The target was a DUF3368 domain-containing protein, possibly a single domain of it. Its site was mostly helical, with leucine and isoleucine side chains lying among charged and polar ones.

Target sequence: MEGCRDSWSLAKKDDGRIKKAEYIRIRRTSYNGRYQICIRLNTKVMIGIINSSPLIYLSKIGALPFLPKLFIECYTTLIVKEEVLSDEKEPEFYVLKESFSSWLSIKEPTNQQLVKRLKELNIHTGEASVIALAKELQDKSDEIVMIIDDLAAREIARTLDLKVTGTIGVLIKSLYLKFITEEKCKNFLHILVENTTFRISAALFSKILKEIEKIHDKS

Starting minibinder, 67 residues: DRVKDEVLALRMKEMLEEYGATEEQVRRFAHIFLILNFDVSDPKVLYRNGRIQARGYVSFVKNGGEL

Co-folded model of the target and the binder:
């Protein structure tokens, strides 16, 4: 009831496919067939490190609650919190404020020199803070994913060998894990494109639709 | 020390060009690499970091900033 149960139970309770005995052995290896299946079903529960843009847009479209379903822990930095709570007039303000009181925890990077150097690459302070935090956690052997939309910030994070996804990736992962239907996923995407300032290129939109079709065909 | 840095820069450039990086992408990576490794003085560590980071950079560029 401890350790491995805690690391997978939050994300895997909704999946229903992982047997407790099998997930314990998966924490250290991926070469047995049953263990490989559990790993593909995300038996290692990852920590999500979330930037401002995904917090804002997921809350605007009503998809913010999927973050605590996808990750065992959700962290952001104080700078990001201050940014996303900067305007009480925004409709998402109270949903975000409640999330900070519940499942969204503040962690600060200790390597402030790295934060400073990242800002020299012309990314915003919020982005630099979450990249530095993610690098610090990865160096401590935590399994983390960054949720971050800015292309330049993603370039730097990927260069640091950090796993990254974004607002749309959260929706696609939620579809893959069957938290939402294909119809609901497409509806979230329509709201995102039509009812928010979120920008996507035509090439990216086509890629998203192909990814959704792949998941549907395999289900 | 600076000679070592120049040799490492040439090796990173060669690795990126092997993966099909353009001259502009090589310059962009070099800038990112120097900033990310500002506190690394051991050439073996710097070379290892360069290999990992060059592969990460190329993966990002080739995948168009994926989902």
């Amino acid at each position: 009831m401890e350790g491995c149960r805690d690391s997978w139970s939050l994300a895997k309770k909704d999946d229903g496919r992982i047997k407790k005995a099998e997930y314990i052995r998966i924490r250290r290896t991926s070469y047995n067939g049953r263990y490989q299946i559990c790993i593909r079903l995300n038996t290692k529960v990852m920590i999500g490190i979330i930037n401002s843009s995904p917090l804002i847009y997921l809350s605007k479209i009503g998809a913010l609650p999927f973050l605590p379903k996808l990750f065992i822990e959700c962290y952001t930095t104080l700078i990001v919190k201050e940014e996303v709570l900067s305007d009480e007039k925004e409709p998402e303000f109270y949903v975000l404020k409640e999330s900070f009181s519940s499942w969204l925890s503040i962690k600060e990077p200790t390597n402030q020199q790295l934060v400073k150097r990242l800002k020299e690459l012309n990314i915003h302070t919020g982005e630099a803070s979450v990249i530095a935090l993610a690098k610090e956690l990865q160096d401590k052997s935590d399994e983390i994913v960054m949720i971050i939309d800015d292309l330049a910030a993603r370039e730097i994070a990927r260069t640091l060998d950090l796993k990254v996804t974004g607002t749309i990736g959260v929706l696609i992962k939620s579809l893959y894990l069957k938290f939402i239907t294909e119809e609901k996923c497409k509806n979230f995407l329509h709201i995102l494109v039509e009812n928010t300032t979120f920008r996507i290129s035509a090439a990216l939109f086509s890629k998203i639709l192909k990814e959704i079709e792949k998941i549907h065909d395999k289900s | 020390d600076r000679v070592k840095d120049e040799v490492l820069a040439l090796r990173m450039k060669e690795m990126l060009e092997e993966y099909g990086a353009t001259e502009e992408q090589v310059r962009r990576f070099a800038h990112i690499f120097l900033i990310l490794n500002f506190d690394v003085s051991d050439p073996k560590v710097l070379y290892r970091n360069g290999r990992i980071q060059a592969r990460g950079y190329v993966s990002f560029v080739k995948n168009g900033g994926e989902l």

The binder met the target through its second and third helices, the loop between them and its C-terminal tail. All structures and effects described here came from computational prediction, not measurement, and real binding may differ. Each design was made from, and compared with, the baseline, meaning the best design up to that point.

F38K replaced a phenylalanine in the binder's loop after helix 2 that had rested against target Gln113 and Arg117. Predicted affinity increased relative to the starting design. Lys38 still lay against Arg117, despite their like charges, and formed a salt bridge with target Glu120. Binder Ile32 and Leu36 also gained contacts with target Ile156 and Leu121, respectively. The ion pair and added packing probably outweighed the repulsion, and F38K was carried forward.

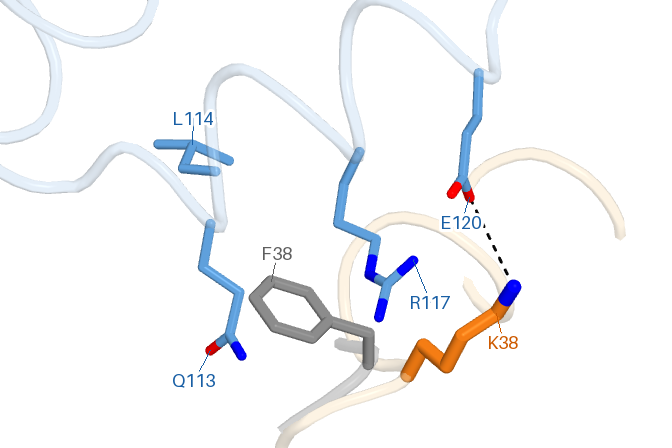
F38K, with the old side chain in gray, the new one in orange, and target Gln113, Leu114, Arg117 and Glu120 in blue. In every panel, a dashed line is a polar contact in that particular model; some don't hold up in repeat predictions, and the text doesn't count them.

E66L altered the binder's tail, where Glu66 had made a salt bridge with target Arg158 and a backbone hydrogen bond to Arg154. This design was predicted to bind about as tightly as the baseline and was not kept. Leu66 leaned on target Leu204, while the backbone of binder Gly65 took up a bond to Arg154, perhaps compensating for the lost ion pair.

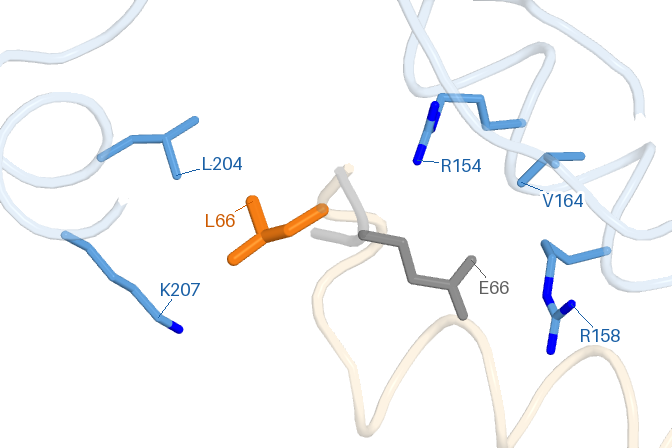
E66L among target Arg154, Arg158, Val164, Leu204 and Lys207.

S59R, in binder helix 3, replaced a serine that had hydrogen-bonded to target Arg158. The mutation hardly moved modelled binding, so the baseline stood. Arg59 formed a salt bridge with target Asp161 instead, apparently trading one polar contact for another of similar value.

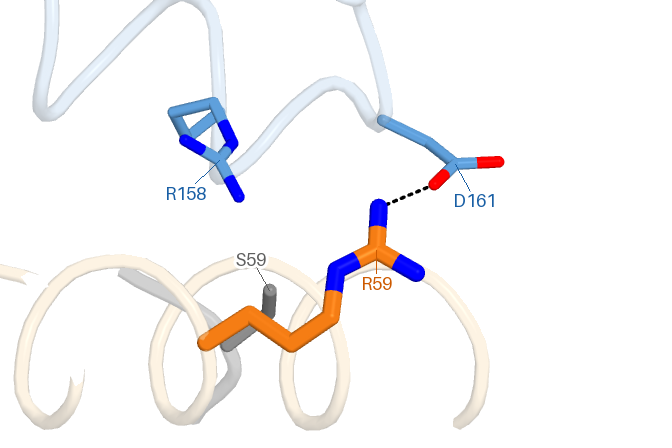
S59R beside target Arg158 and Asp161.

L36Q put an amide in binder helix 2, where Leu36 had nestled against target Leu121 and Leu160. The binder bearing it was predicted to hold the target far worse than the baseline and was discarded. It adopted a different pose, with Gln36 hydrogen-bonding to the backbone of target Leu121 and Asn122 and touching Ala152. A polar group was probably a poor fit between two leucines, which could not replace its hydrogen bonds to water.

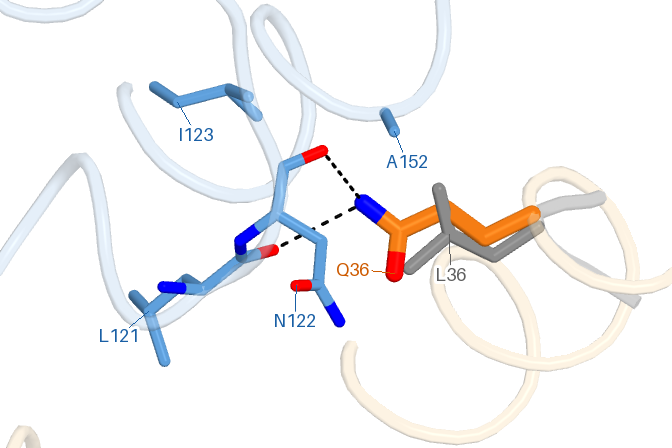
L36Q, with the old binder laid onto the new pose, near target Leu121, Asn122, Ile123 and Ala152.

D39A trimmed a binder loop aspartate that had touched target Gln113 and formed a salt bridge with Arg117. Its computed effect was to leave binding essentially as it was, and it was not retained. Ala39 had no consistent contact with the target, suggesting that the ion pair had contributed little net energy, as is common where water competes for the charges.

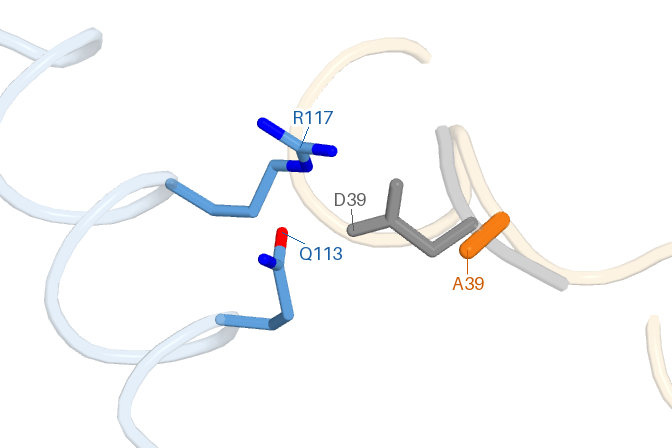
D39A beside target Gln113 and Arg117.

L67F enlarged the binder's C-terminal residue. Leu67 had lain against target Leu204, Ile208 and Glu211, with its backbone hydrogen-bonded to Thr165, Gly166 and Gly169. Predicted affinity was on a par with the baseline, which stayed in place. Phe67 added contacts with target Ile168 and Lys207 but, of the hydrogen bonds, kept only that to Thr165. Broader packing may have offset the poorer backbone anchoring.

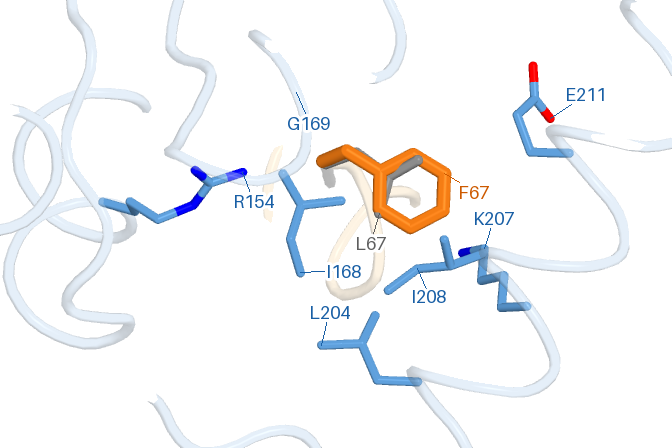
L67F among target Ile168, Gly169, Leu204, Lys207, Ile208 and Glu211.

D39S removed the charge from the binder loop residue that had paired with target Arg117 and touched Gln113. Computed affinity roughly matched the baseline, and the aspartate stayed. Ser39 hydrogen-bonded to both target residues. Since alanine had done as well without such bonds, they were probably worth little.

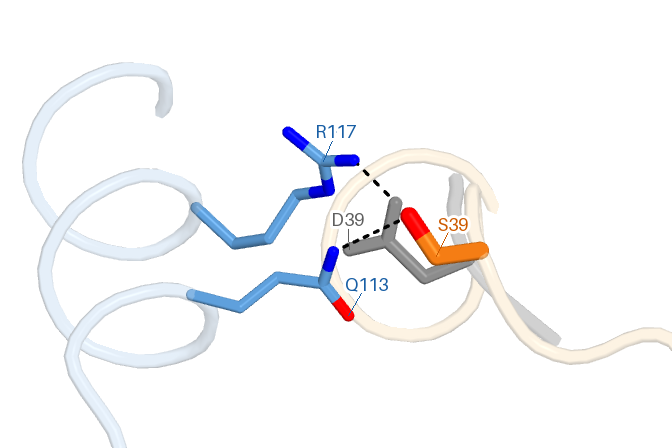
D39S with target Gln113 and Arg117.

L67I moved the branch point of the binder's terminal side chain, which had contacted target Leu204, Ile208 and Glu211. The design was expected to bind much like the baseline and was set aside. Ile67 touched target Ile168 and Ile208 and kept the backbone bond to Thr165, but not those to Gly166 and Gly169. This nonpolar patch seemed to accept more than one shape.

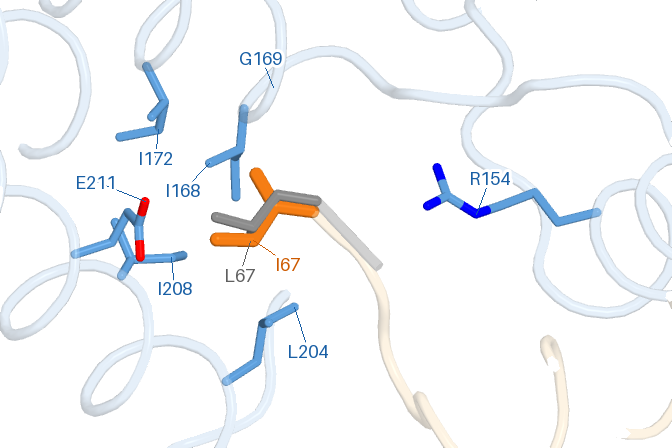
L67I among target Ile168, Gly169, Ile172, Leu204, Ile208 and Glu211.

G65D added a carboxylate to the binder's tail, at a glycine whose backbone had hydrogen-bonded to target Lys207. The mutation made no appreciable difference to predicted binding and was not adopted. The pose shifted, and Asp65 preserved the backbone bond without forming a salt bridge to the lysine, which may explain why the added charge brought no benefit.

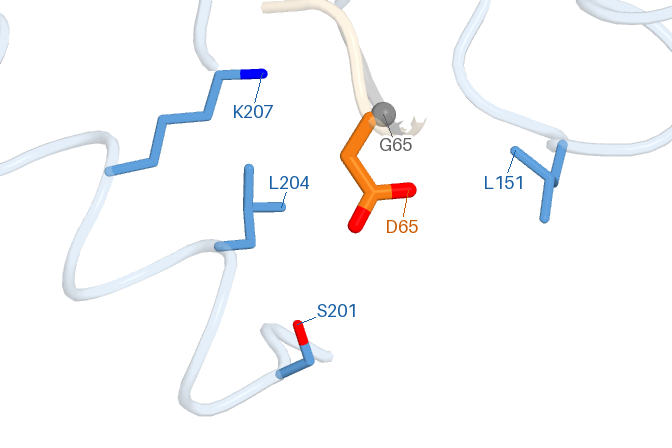
G65D, with the old binder laid onto the new pose, near target Leu151, Ser201, Leu204 and Lys207.

E66D shortened the acidic binder residue that had paired with target Arg158 and bonded through its backbone to Arg154. In the model, this binder held the target about as well as the baseline, which was retained. Asp66 kept both interactions and also touched target Val164, while binder Leu67 lost its backbone bond to target Thr165. These small changes plausibly cancelled out.

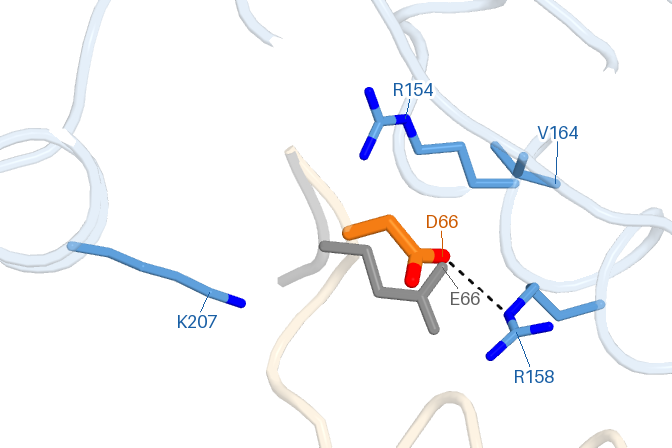
E66D among target Arg154, Arg158, Val164 and Lys207.

D39V placed a branched, nonpolar side chain in the binder's loop, where aspartate had engaged target Gln113 and Arg117. This left modelled binding about where it had been, and the baseline did not change. Val39 only grazed those two residues. The backbone of binder Leu36 gained a hydrogen bond to Arg117, the charge of binder Lys38 no longer sat close to that arginine, and binder Ile32 lost contact with target Ile156. Position 39 again appeared indifferent to side-chain chemistry.

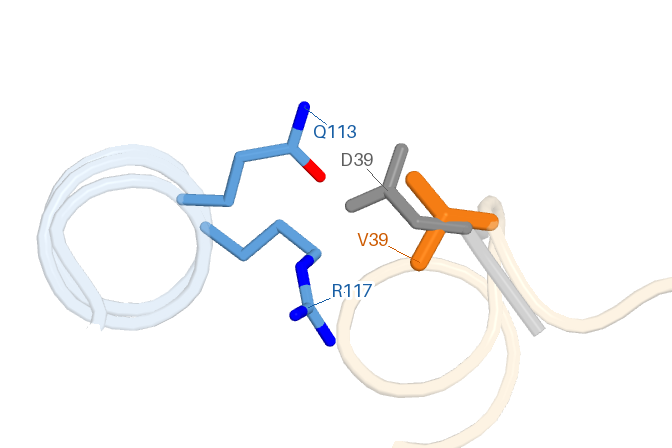
D39V next to target Gln113 and Arg117.

L67V shrank the binder's terminal leucine, which had reached target Leu204, Ile208 and Glu211. The result was near parity in predicted affinity, so leucine remained. Val67 met target Ile168, Gly169 and Ile208, with its backbone bonded only to Thr165. Every residue tried here kept the Thr165 bond and the Ile208 contact, which may have been enough to seat the tail.

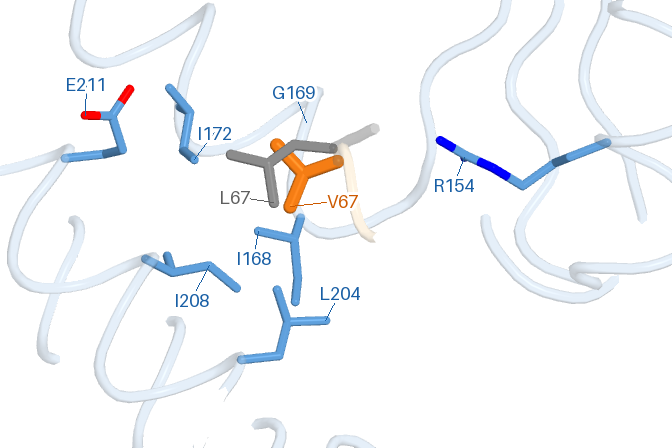
L67V among target Ile168, Gly169, Ile172, Leu204, Ile208 and Glu211.

M12R introduced a positive charge in binder helix 1, at a methionine that had made no lasting contact with the target. Predicted affinity rose relative to the baseline. Arg12 made no lasting contact either, so the contacts did not explain the result, although an effect on the binder's own fold or overall charge was conceivable. F38K+M12R became the baseline.

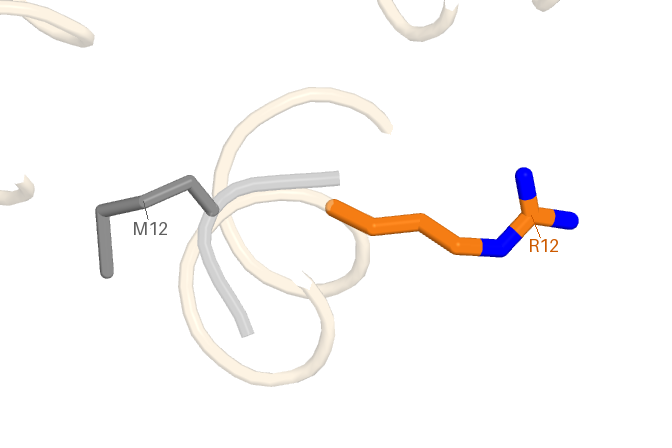
M12R, with no target residue near enough to be drawn.

G65Y put an aromatic ring in the binder's tail, where the glycine of the new baseline had only brushed target Leu151 and Arg154. The design was computed to bind about as tightly as that baseline and was not kept. Tyr65 lay against target Arg154 and Leu204, hydrogen-bonded to Arg154, and made a backbone bond to Lys207. Binder Leu67 meanwhile lost its backbone bond to target Gly166, so the tail seemed once more to have exchanged contacts without net gain.

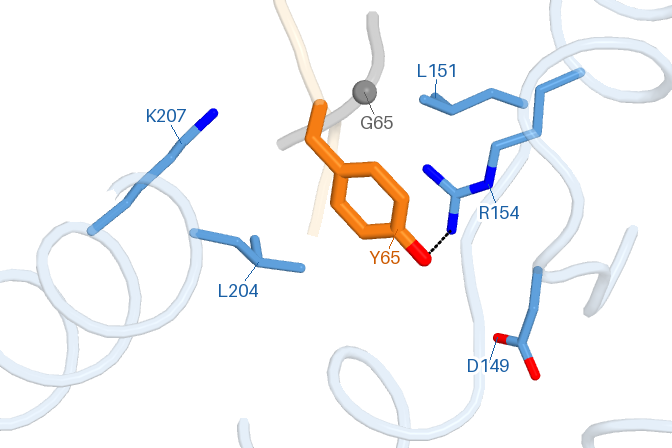
G65Y among target Asp149, Leu151, Arg154, Leu204 and Lys207.

G56W swapped the smallest residue for the largest in binder helix 3, where Gly56 had lightly touched target Arg158 and Thr159. The mutation severely impaired predicted binding and was rejected. Trp56 pressed against target Arg158, Thr159 and Asp161 and hydrogen-bonded to the aspartate. However, binder Phe29 and Ile52 lost their contacts with target Thr159 and Asp161, respectively, and binder Ser59 lost its bond to Arg158. Glycine had probably allowed a close approach, whereas the indole propped the surfaces apart.

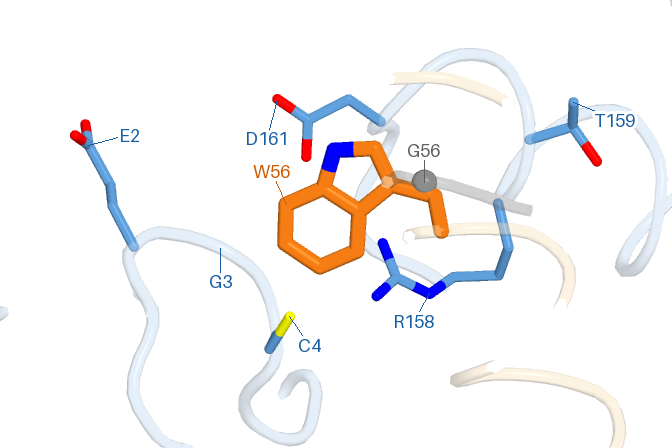
G56W with target residues including Arg158, Thr159 and Asp161.

F60W enlarged an aromatic residue of binder helix 3 that had lain across target Arg154, Glu155 and Arg158. This binder was expected to hold the target about as well as the baseline, and phenylalanine was kept. Trp60 preserved those contacts and reached target Leu151. Either ring could presumably cover the aliphatic stems of the charged side chains, with little gained from the extra area.

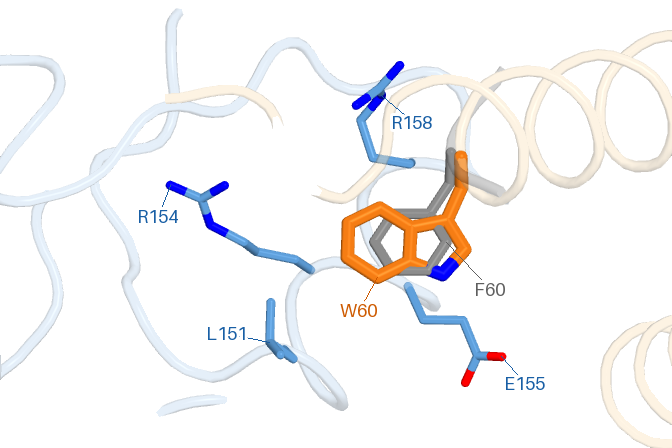
F60W against target Leu151, Arg154, Glu155 and Arg158.

R28Y replaced an arginine in binder helix 2 that had both rested on target Glu155 and formed a salt bridge with it. Its predicted effect was to weaken binding, and it was dropped. Tyr28 still touched Glu155 but could not pair with its charge. Binder Phe29 lost contact with target Thr159, as did binder Ile32 with Glu155 and Thr159. The salt bridge had likely helped to hold this stretch of helix against the target.

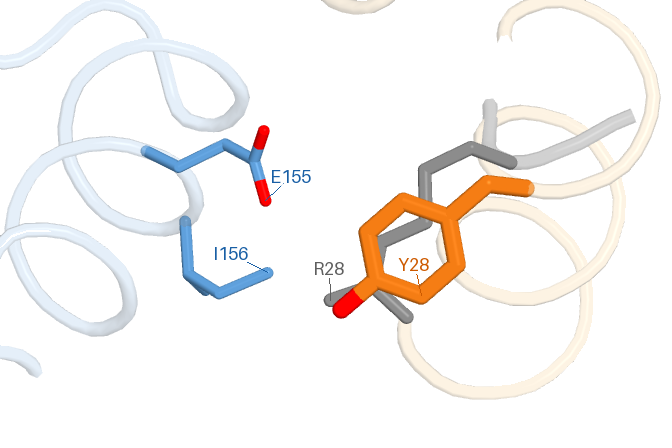
R28Y beside target Glu155 and Ile156.

The best design overall was F38K+M12R, which was predicted to bind far better than the starting design and had a confidently modelled interface.

Final sequence: DRVKDEVLALRRKEMLEEYGATEEQVRRFAHIFLILNKDVSDPKVLYRNGRIQARGYVSFVKNGGEL

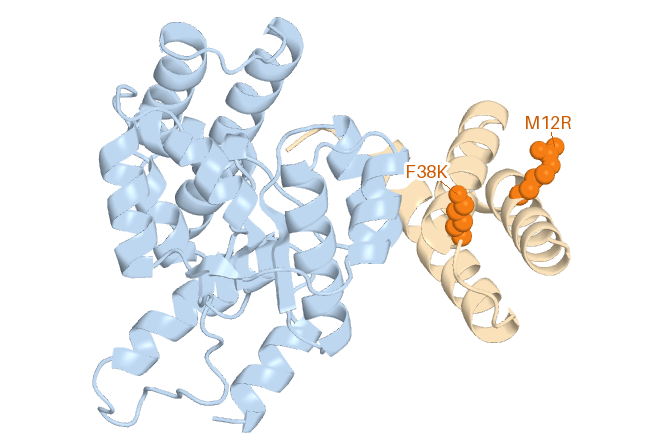
The whole final complex, with the target in pale blue, the binder in pale orange, and the side chains from F38K+M12R as orange spheres.

Taken together, the predictions favored a binder whose second and third helices sat close against target Leu121 and the stretch from Arg154 to Asp161. On helix 2, they favored a nonpolar Leu36 against target Leu121 and Leu160, and a positive Arg28 opposite target Glu155. Binder Phe29, Ile32 and Ile35, together with Ile52, Gln53 and Tyr57 on helix 3, supplied further packing but were never varied. On helix 3, glycine suited position 56 far better than tryptophan, and either aromatic residue tried served at position 60. Lysine was preferred to phenylalanine at binder position 38, although its salt bridge to target Glu120 was absent from the final model, leaving that explanation uncertain. Arginine was preferred at binder position 12 without any steady contact.

Binder positions 39, 59, 65 and 66 tolerated every mutation tried, and position 67 accepted hydrophobic residues from valine to phenylalanine against target Ile208. New contacts at these positions did not raise predicted affinity. The predictions argued against a polar side chain at 36, bulk at 56 and loss of the charge pair at 28, each of which came with disruption beyond the mutated residue.